# A nanobody interface on a pyridoxamine 5'-phosphate oxidase-like protein

A binder at this site has to cover leucine and aromatic side chains while also accommodating a histidine, an aspartate and exposed backbone groups. Burying the nonpolar surface is generally favorable, but any polar group buried along with it needs a partner to replace the water it loses. The target is a pyridoxamine 5'-phosphate oxidase-like FMN-binding protein from Planctomycetota, and the binder is a 121-residue nanobody (VHH). All structures and binding outcomes here are computational predictions, not measurements.

Target sequence: MGILMTDTGLAKSIVRAARSASLGTIEPDGGPFVSLVTVAATSGSDPESVPTVLMLLSGLARHTKNLNANASASLLLAEAPSGTSGEPLAAARVTLVGTVKKLESGSDAEARAVFLDAHPSAELYAGFGDFAIYEFSITTAHLVAGFGRIETVSADQL

Starting nanobody: QLQLVETGGGLVKPGGSLRLSCVVSGFSVIGSLMAWVRQAPGKELEWVSSIVALEEVTYYEDSVKGRFTISTDNAKNTLYLQMSSLKPEDTAVYYCARSAYRGGRLIPLHWGQGTQVTVSS

Co-folded model of the target and the binder:
């Protein structure tokens, strides 16, 4: 019998392993918009640090224009389905609530390297002047796991 | 392994329309910088249009803006070029390319065999 990972540990694992996410942003009229993005967490080498979530976004994209007008955002991250049944909601998932900032191109080298390590093909277009690294800072994480595991944790517990 | 197959070329009168298709295998169109490039008889290779589908951003050479539309069908891993208001100077072999942006320029890395577009009375 194995030991179950703690809810904080499971949420952290999902954040660190994620390569894609559903990004929630706020439209100019205050309405919601959801889009798919590629992601990479910053804390892979230091397990004690609070992770942030990196994205490589075009300044011309709709979600990026939304973020530049209102930094409030959410990310939905899910585990890969673990192979049974095809039940759409069986996989554990984490909703992150937080804010997004654009990293300045003169000081983003480390973040850019982390993202490109996770997404090597993005190197092909990362150099366009309209692309930048955007960093999602986590305020809270809402975990939904199997067997009724539902938990909200603050970012400093990650 | 990587394969790009262009189709949809042909003979068309000035002012006409064509849609080029490029079926891709061995890599994902949505995660790539995709481009159409063309070569007219006796001319050098010319960039036409590029797309980063994940971000829904498109780029066009000035002479084709407003006439050509680049797009993808991500489920079919397919790139398209819709060409309208075609002119004789659009006559060329059109290539679908996986590209990189390096050193301030777009560099084609892998391309198909091309499809001929001829615009003539």
């Amino acid at each position: 019998m194995g030991i179950l990972m703690t809810d904080t540990g499971l949420a952290k694992s999902i954040v660190r392993a994620a390569r894609s996410a559903s990004l929630g942003t706020i439209e100019p009229d205050g309405g919601p918009f959801v889009s798919l993005v590629t992601v990479a967490a910053t804390s892979g080498s230091d397990p004690e640090s609070v992770p942030t979530v990196l994205m490589l976004l075009s300044g011309l994209a709709r979600h990026t224009k939304n973020l530049n007008a209102n930094a409030s955002a959410s990310l939905l991250l899910a585990e890969a389905p673990s192979g049974t049944s095809g039940e759409p909601l069986a996989a554990a998932r984490v909703t992150l609530v937080g804010t997004v900032k654009k990293l300045e191109s003169g000081s983003d080298a480390e973040a850019r390297a982390v993202f490109l390590d996770a997404h090597p093909s993005a190197e092909l277009y990362a150099g366009f002047g309209d692309f930048a690294i955007y960093e999602f800072s986590i305020t809270t994480a809402h975990l939904v796991a199997g067997f009724g595991r539902i938990e909200t944790v603050s970012a400093d517990q990650l | 392994q990587l394969q790009l197959v262009e189709t949809g070329g042909g003979l068309v009168k000035p002012g006409g329309s064509l849609r080029l298709s490029c079926v891709v295998s061995g890599f994902s169109v949505i995660g790539s910088l995709m481009a159409w490039v063309r070569q007219a008889p006796g001319k050098e290779l010319e960039w036409v249009s590029s797309i980063v589908a994940l971000e829904e951003v498109t780029y066009y050479e000035d002479s084709v803006k407003g006439r050509f539309t680049i797009s993808t069908d991500n489920a079919k891993n397919t790139l398209y070029l819709q060409m309208s208001s075609l002119k004789p100077e659009d006559t060329a072999v059109y290539y679908c390319a996986r590209s990189a942006y390096r050193g301030g320029r777009l560099i084609p890395l892998h391309w198909g065999q091309g499809t001929q577009v001829t615009v003539s009375s």

Numbering runs sequentially along each chain and follows no antibody scheme. Each trial makes one mutation in the reference, meaning the best design so far, and is judged against it.

## The CDR2 glutamate and the backbone contacts

Trial 1 makes E55D in CDR2. The binder's glutamate lies against target strand residues L57, S58 and F131, and forms hydrogen bonds with the S58 backbone and with H63. Predicted affinity falls, and the starting design remains the reference. The variant cannot be placed on the target with confidence, so its contacts are unknown. Aspartate keeps the charge but is one methylene shorter, which suggests that the carboxylate needs glutamate's reach to meet its partners.

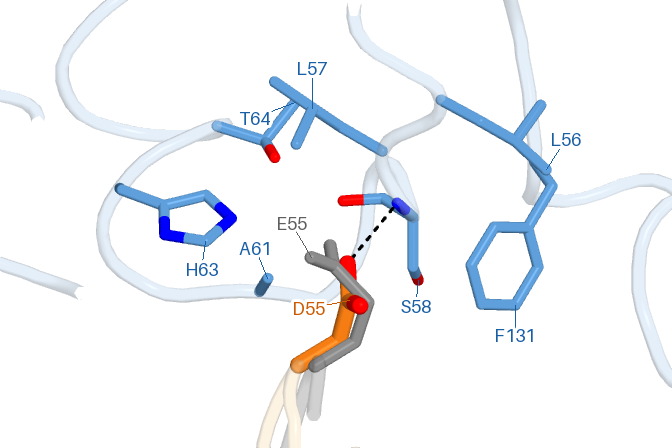
E55D near target L57, S58, H63 and F131, with the old side chain gray, the new one orange and target residues blue. In every panel, a dashed line is a polar contact in that particular model; a bond that most other predictions lack is treated as absent in the text.

Trial 2 tests G31L in CDR1, where the glycine backbone forms a hydrogen bond with S121 in a target helix. Predicted affinity rises, and this variant becomes the reference. L31 keeps the same bond and adds no steady contact, so the contacts do not explain the gain. One possibility is that replacing a flexible glycine helps hold the loop in its binding conformation.

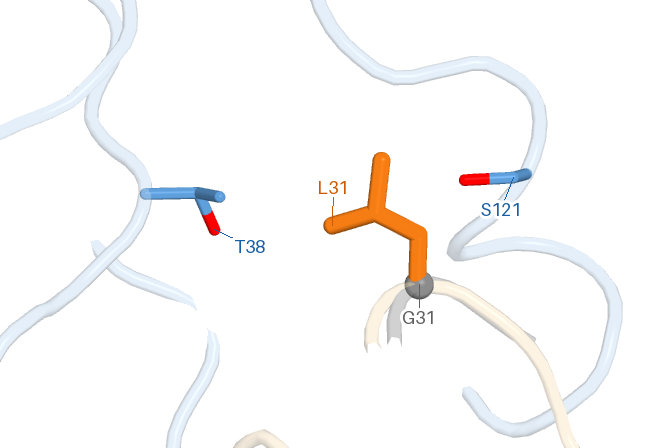
G31L with target T38 and S121.

Trial 3 moves to CDR3 with Y101V. The tyrosine rests on target loop residues G127 and F128, while its backbone is hydrogen-bonded to that of target L124. The mutation lowers predicted affinity and is dropped. Valine retains the backbone bond and the same packing partners. The loss may lie in the quality of the packing, since a small branched side chain offers less surface than an aromatic ring.

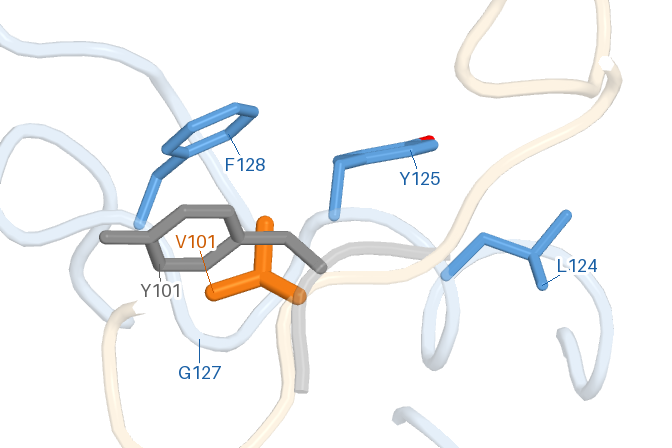
Y101V with target L124, Y125, G127 and F128.

## Aliphatic side chains around target Y125

In trial 4, L33I alters a CDR1 leucine that sits against target L124, Y125 and F128. Predicted affinity falls sharply, so L33 stays. No reliable bound structure emerges for the variant. The two residues are isomers of similar hydrophobicity, which makes shape the likely cause: isoleucine branches at the beta carbon, next to the backbone, where it may crowd its neighbors or point the side chain poorly.

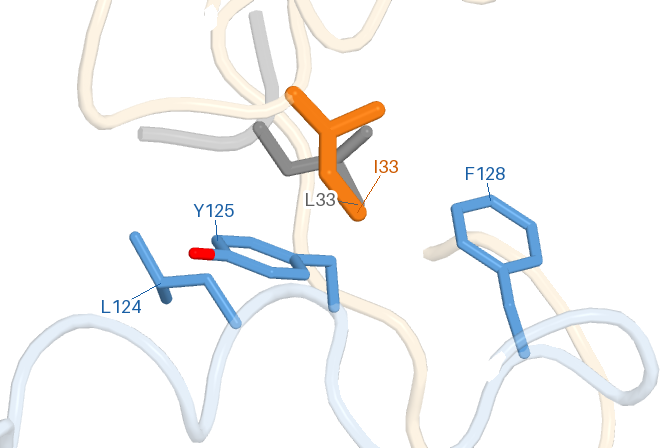
L33I with target L124, Y125 and F128.

Trial 5 makes the same exchange in CDR2, L54I, at a leucine that only grazes target T38 and Y125. Here predicted affinity rises, and I54 joins L31 in the reference. The isoleucine still brushes Y125 and now lightly touches target L36 in place of T38. Such faint contacts offer little explanation, though beta branching may suit the local loop conformation. The same substitution can thus have opposite effects in different surroundings.

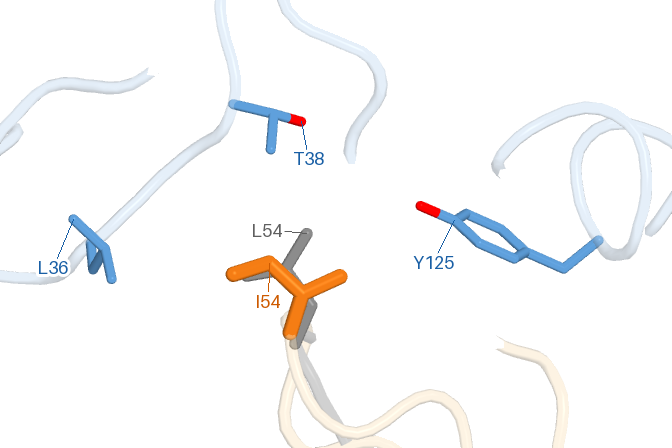
L54I with target L36, T38 and Y125.

Trial 6, V52I, adds one carbon to a CDR2 valine that packs against target Y125 and F131. Predicted affinity falls, and the reference keeps valine. Isoleucine touches both rings and also reaches target F128, so an added contact is not necessarily a benefit. The space probably fits valine closely, and the extra bulk may strain the surrounding packing.

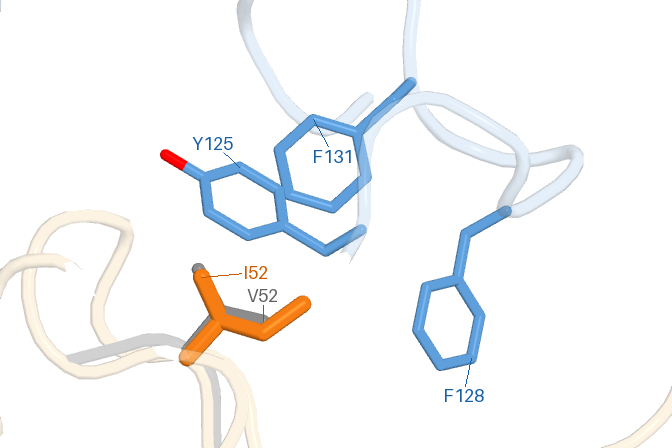
V52I with target Y125, F128 and F131.

## The aromatic patch of target Y125, F128 and F131

Trial 7 is Y101F, which removes the hydroxyl from the CDR3 ring lying on target G127 and F128. Predicted affinity is essentially unchanged, and the reference retains Y101. Phenylalanine preserves that packing as well as the backbone bond to target L124. Taken with the valine result, this suggests that the ring matters and the hydroxyl contributes little.

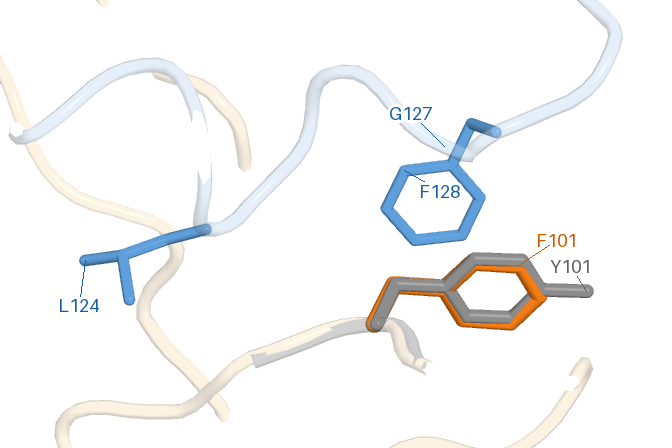
Y101F with target L124, G127 and F128.

Trial 8 introduces E55F, putting an aromatic ring in place of the glutamate that touches target L57 and F131 and bonds to H63 and the S58 backbone. The fall in predicted affinity is large, and the mutation is discarded. How this variant would sit on the target is uncertain. Despite the hydrophobic neighbors, a phenyl ring cannot replace the carboxylate's hydrogen bonds, and it may also be too broad for the space.

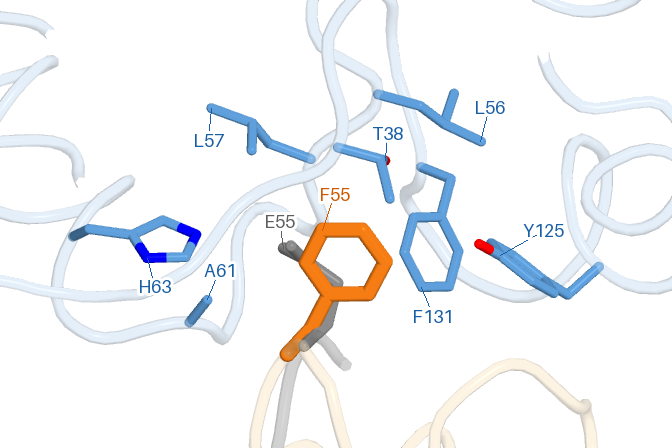
E55F with target residues including L57, H63, Y125 and F131.

With V52A, trial 9 trims the valine that contacts target Y125 and F131 to a methyl group. Predicted affinity drops steeply, leaving the reference as it is. The modelled binding mode is too uncertain to assign contacts, but alanine plausibly leaves a gap against the rings. Both a larger and a smaller residue do worse than valine, and the smaller one costs more.

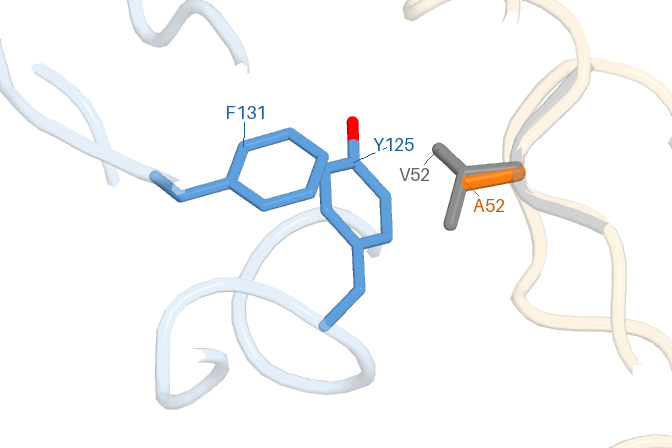
V52A, laid onto the pose of the reference, with target Y125 and F131.

Trial 10 tries L33Y at the CDR1 leucine facing target L124, Y125 and F128. Predicted affinity falls, and leucine is retained. Tyrosine touches the same residues, so the contacts alone do not account for the loss. Like leucine it is unbranched at the beta carbon, which may be why it costs less than isoleucine, but its larger, rigid ring probably fits less well than leucine does.

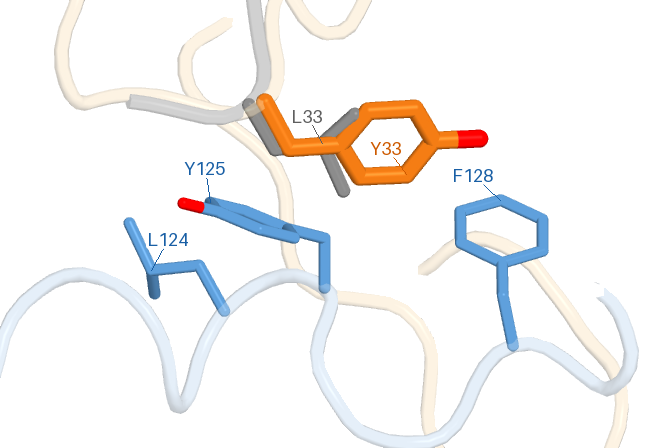
L33Y with target L124, Y125 and F128.

## The target helix at L124 and the wider site

Trial 11 makes A100L in CDR3, where the alanine touches L124 on the target helix. Predicted affinity rises, and the reference now carries L100 along with L31 and I54. The new leucine has the same partner. Its larger side chain probably buries more of the nonpolar surface of L124, improving a contact that is already there.

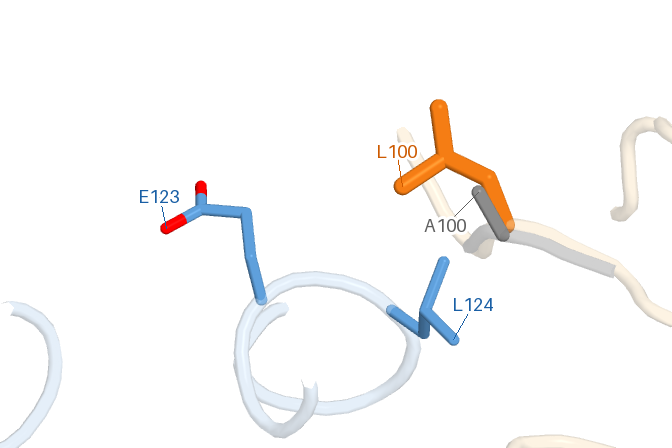
A100L with target E123 and L124.

In trial 12, S28P replaces a CDR1 serine that has no persistent contact with the target. Predicted affinity holds about level, and the mutation is not carried forward. Proline makes no steady contact either, although elsewhere binder I54 settles against target L36. The loop appears to tolerate proline's backbone restriction without gaining from it.

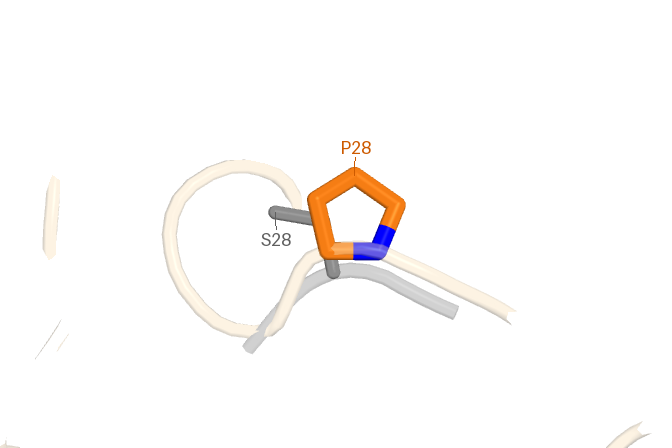
S28P, with no target residue close enough to be drawn.

Trial 13 tests E55L, again at the glutamate that lies along target L57, S58 and F131 and bonds to H63 and the S58 backbone. Predicted affinity falls a long way, so E55 stays. The variant yields no trustworthy bound arrangement. Leucine is close to glutamate in size, which points to lost polar bonds more than to bulk. Aspartate, the only replacement tried that keeps the carboxylate, is also the least damaging, so both the acidic group and its reach seem to count.

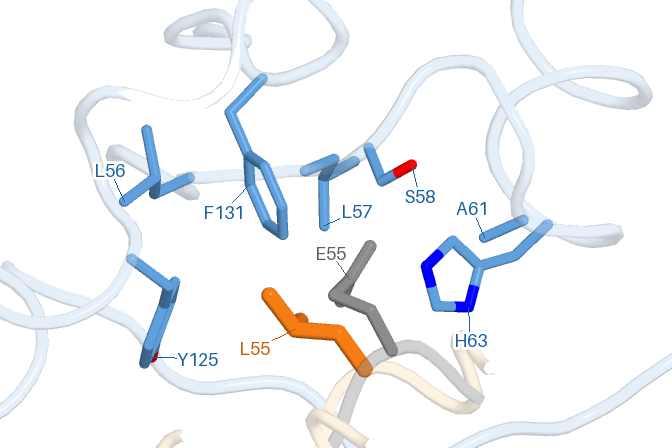
E55L with target residues including L57, S58, H63 and F131.

Trial 14 makes L31Y at the CDR1 position whose backbone bonds to target S121. There is no appreciable change in predicted affinity, and L31 remains in the reference. Tyrosine keeps the bond and adds no steady contact. Two quite different side chains perform alike, consistent with the idea that the earlier gain comes from replacing glycine.

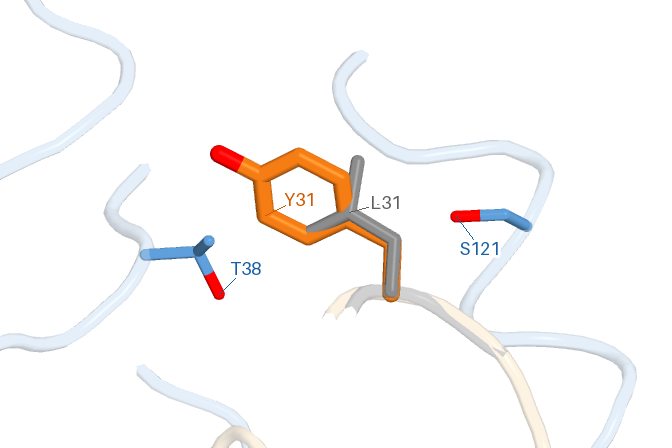
L31Y with target T38 and S121.

Trial 15, S99A, removes the hydroxyl from a CDR3 serine in marginal contact with target L124. Predicted affinity stays about the same, and the reference keeps serine. Alanine touches L124 just as lightly, while binder V57 loses its contact with target A61. The hydroxyl seems to add little to this interface.

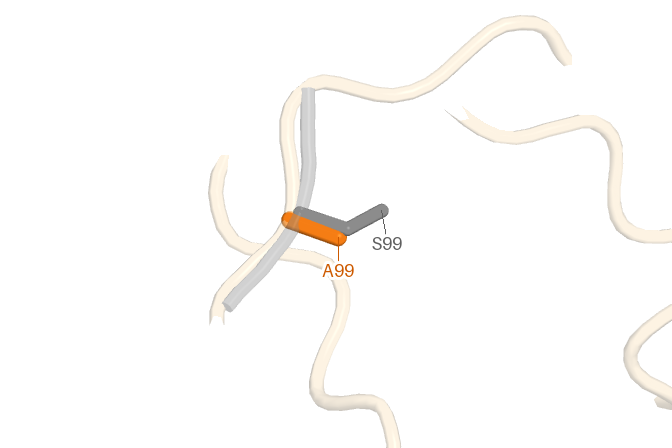
S99A, with no target residue near enough to be shown.

## The interface as a whole

The best design overall is the variant from trial 11, which combines G31L, L54I and A100L. Its predicted affinity is far above that of the start, and its interface is modelled with confidence.

Final nanobody: QLQLVETGGGLVKPGGSLRLSCVVSGFSVILSLMAWVRQAPGKELEWVSSIVAIEEVTYYEDSVKGRFTISTDNAKNTLYLQMSSLKPEDTAVYYCARSLYRGGRLIPLHWGQGTQVTVSS

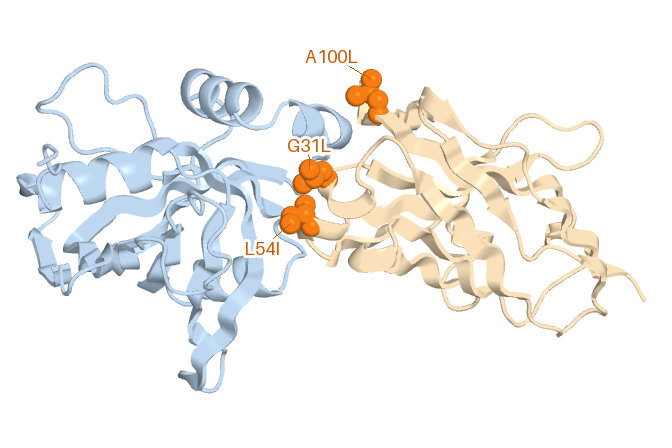
The final complex, with the target pale blue, the binder pale orange and the side chains that differ from the start as orange spheres.

The predictions favor a binder that pairs a polar anchor with closely fitted hydrophobic packing. The anchor is glutamate at binder position 55, long enough to reach target H63 and the S58 backbone. The packing relies on valine at 52 against target Y125 and F131, and on leucine at 33, which in the final model contacts target L124 and F128. In CDR3, the predictions favor leucine over alanine at 100 and an aromatic ring, tyrosine or phenylalanine, at 101. Leucine or tyrosine serves better than glycine at 31, and isoleucine better than leucine at 54, although I54 has no steady target contact in the final model.

Other contacts in that model are untested by mutation. Binder V57 lies against target S58, L60 and A61, binder Y59 touches target F128 and forms a hydrogen bond with D130, and binder R98 rests on target L124. The mutations tried at 28 and 99 make little difference.

The changes to avoid, on these predictions, are shortening the acid at 55, enlarging V52 to isoleucine, putting tyrosine at 33 and trading the ring at 101 for valine. Most costly of all are a hydrophobic residue at 55, alanine at 52 and isoleucine at 33.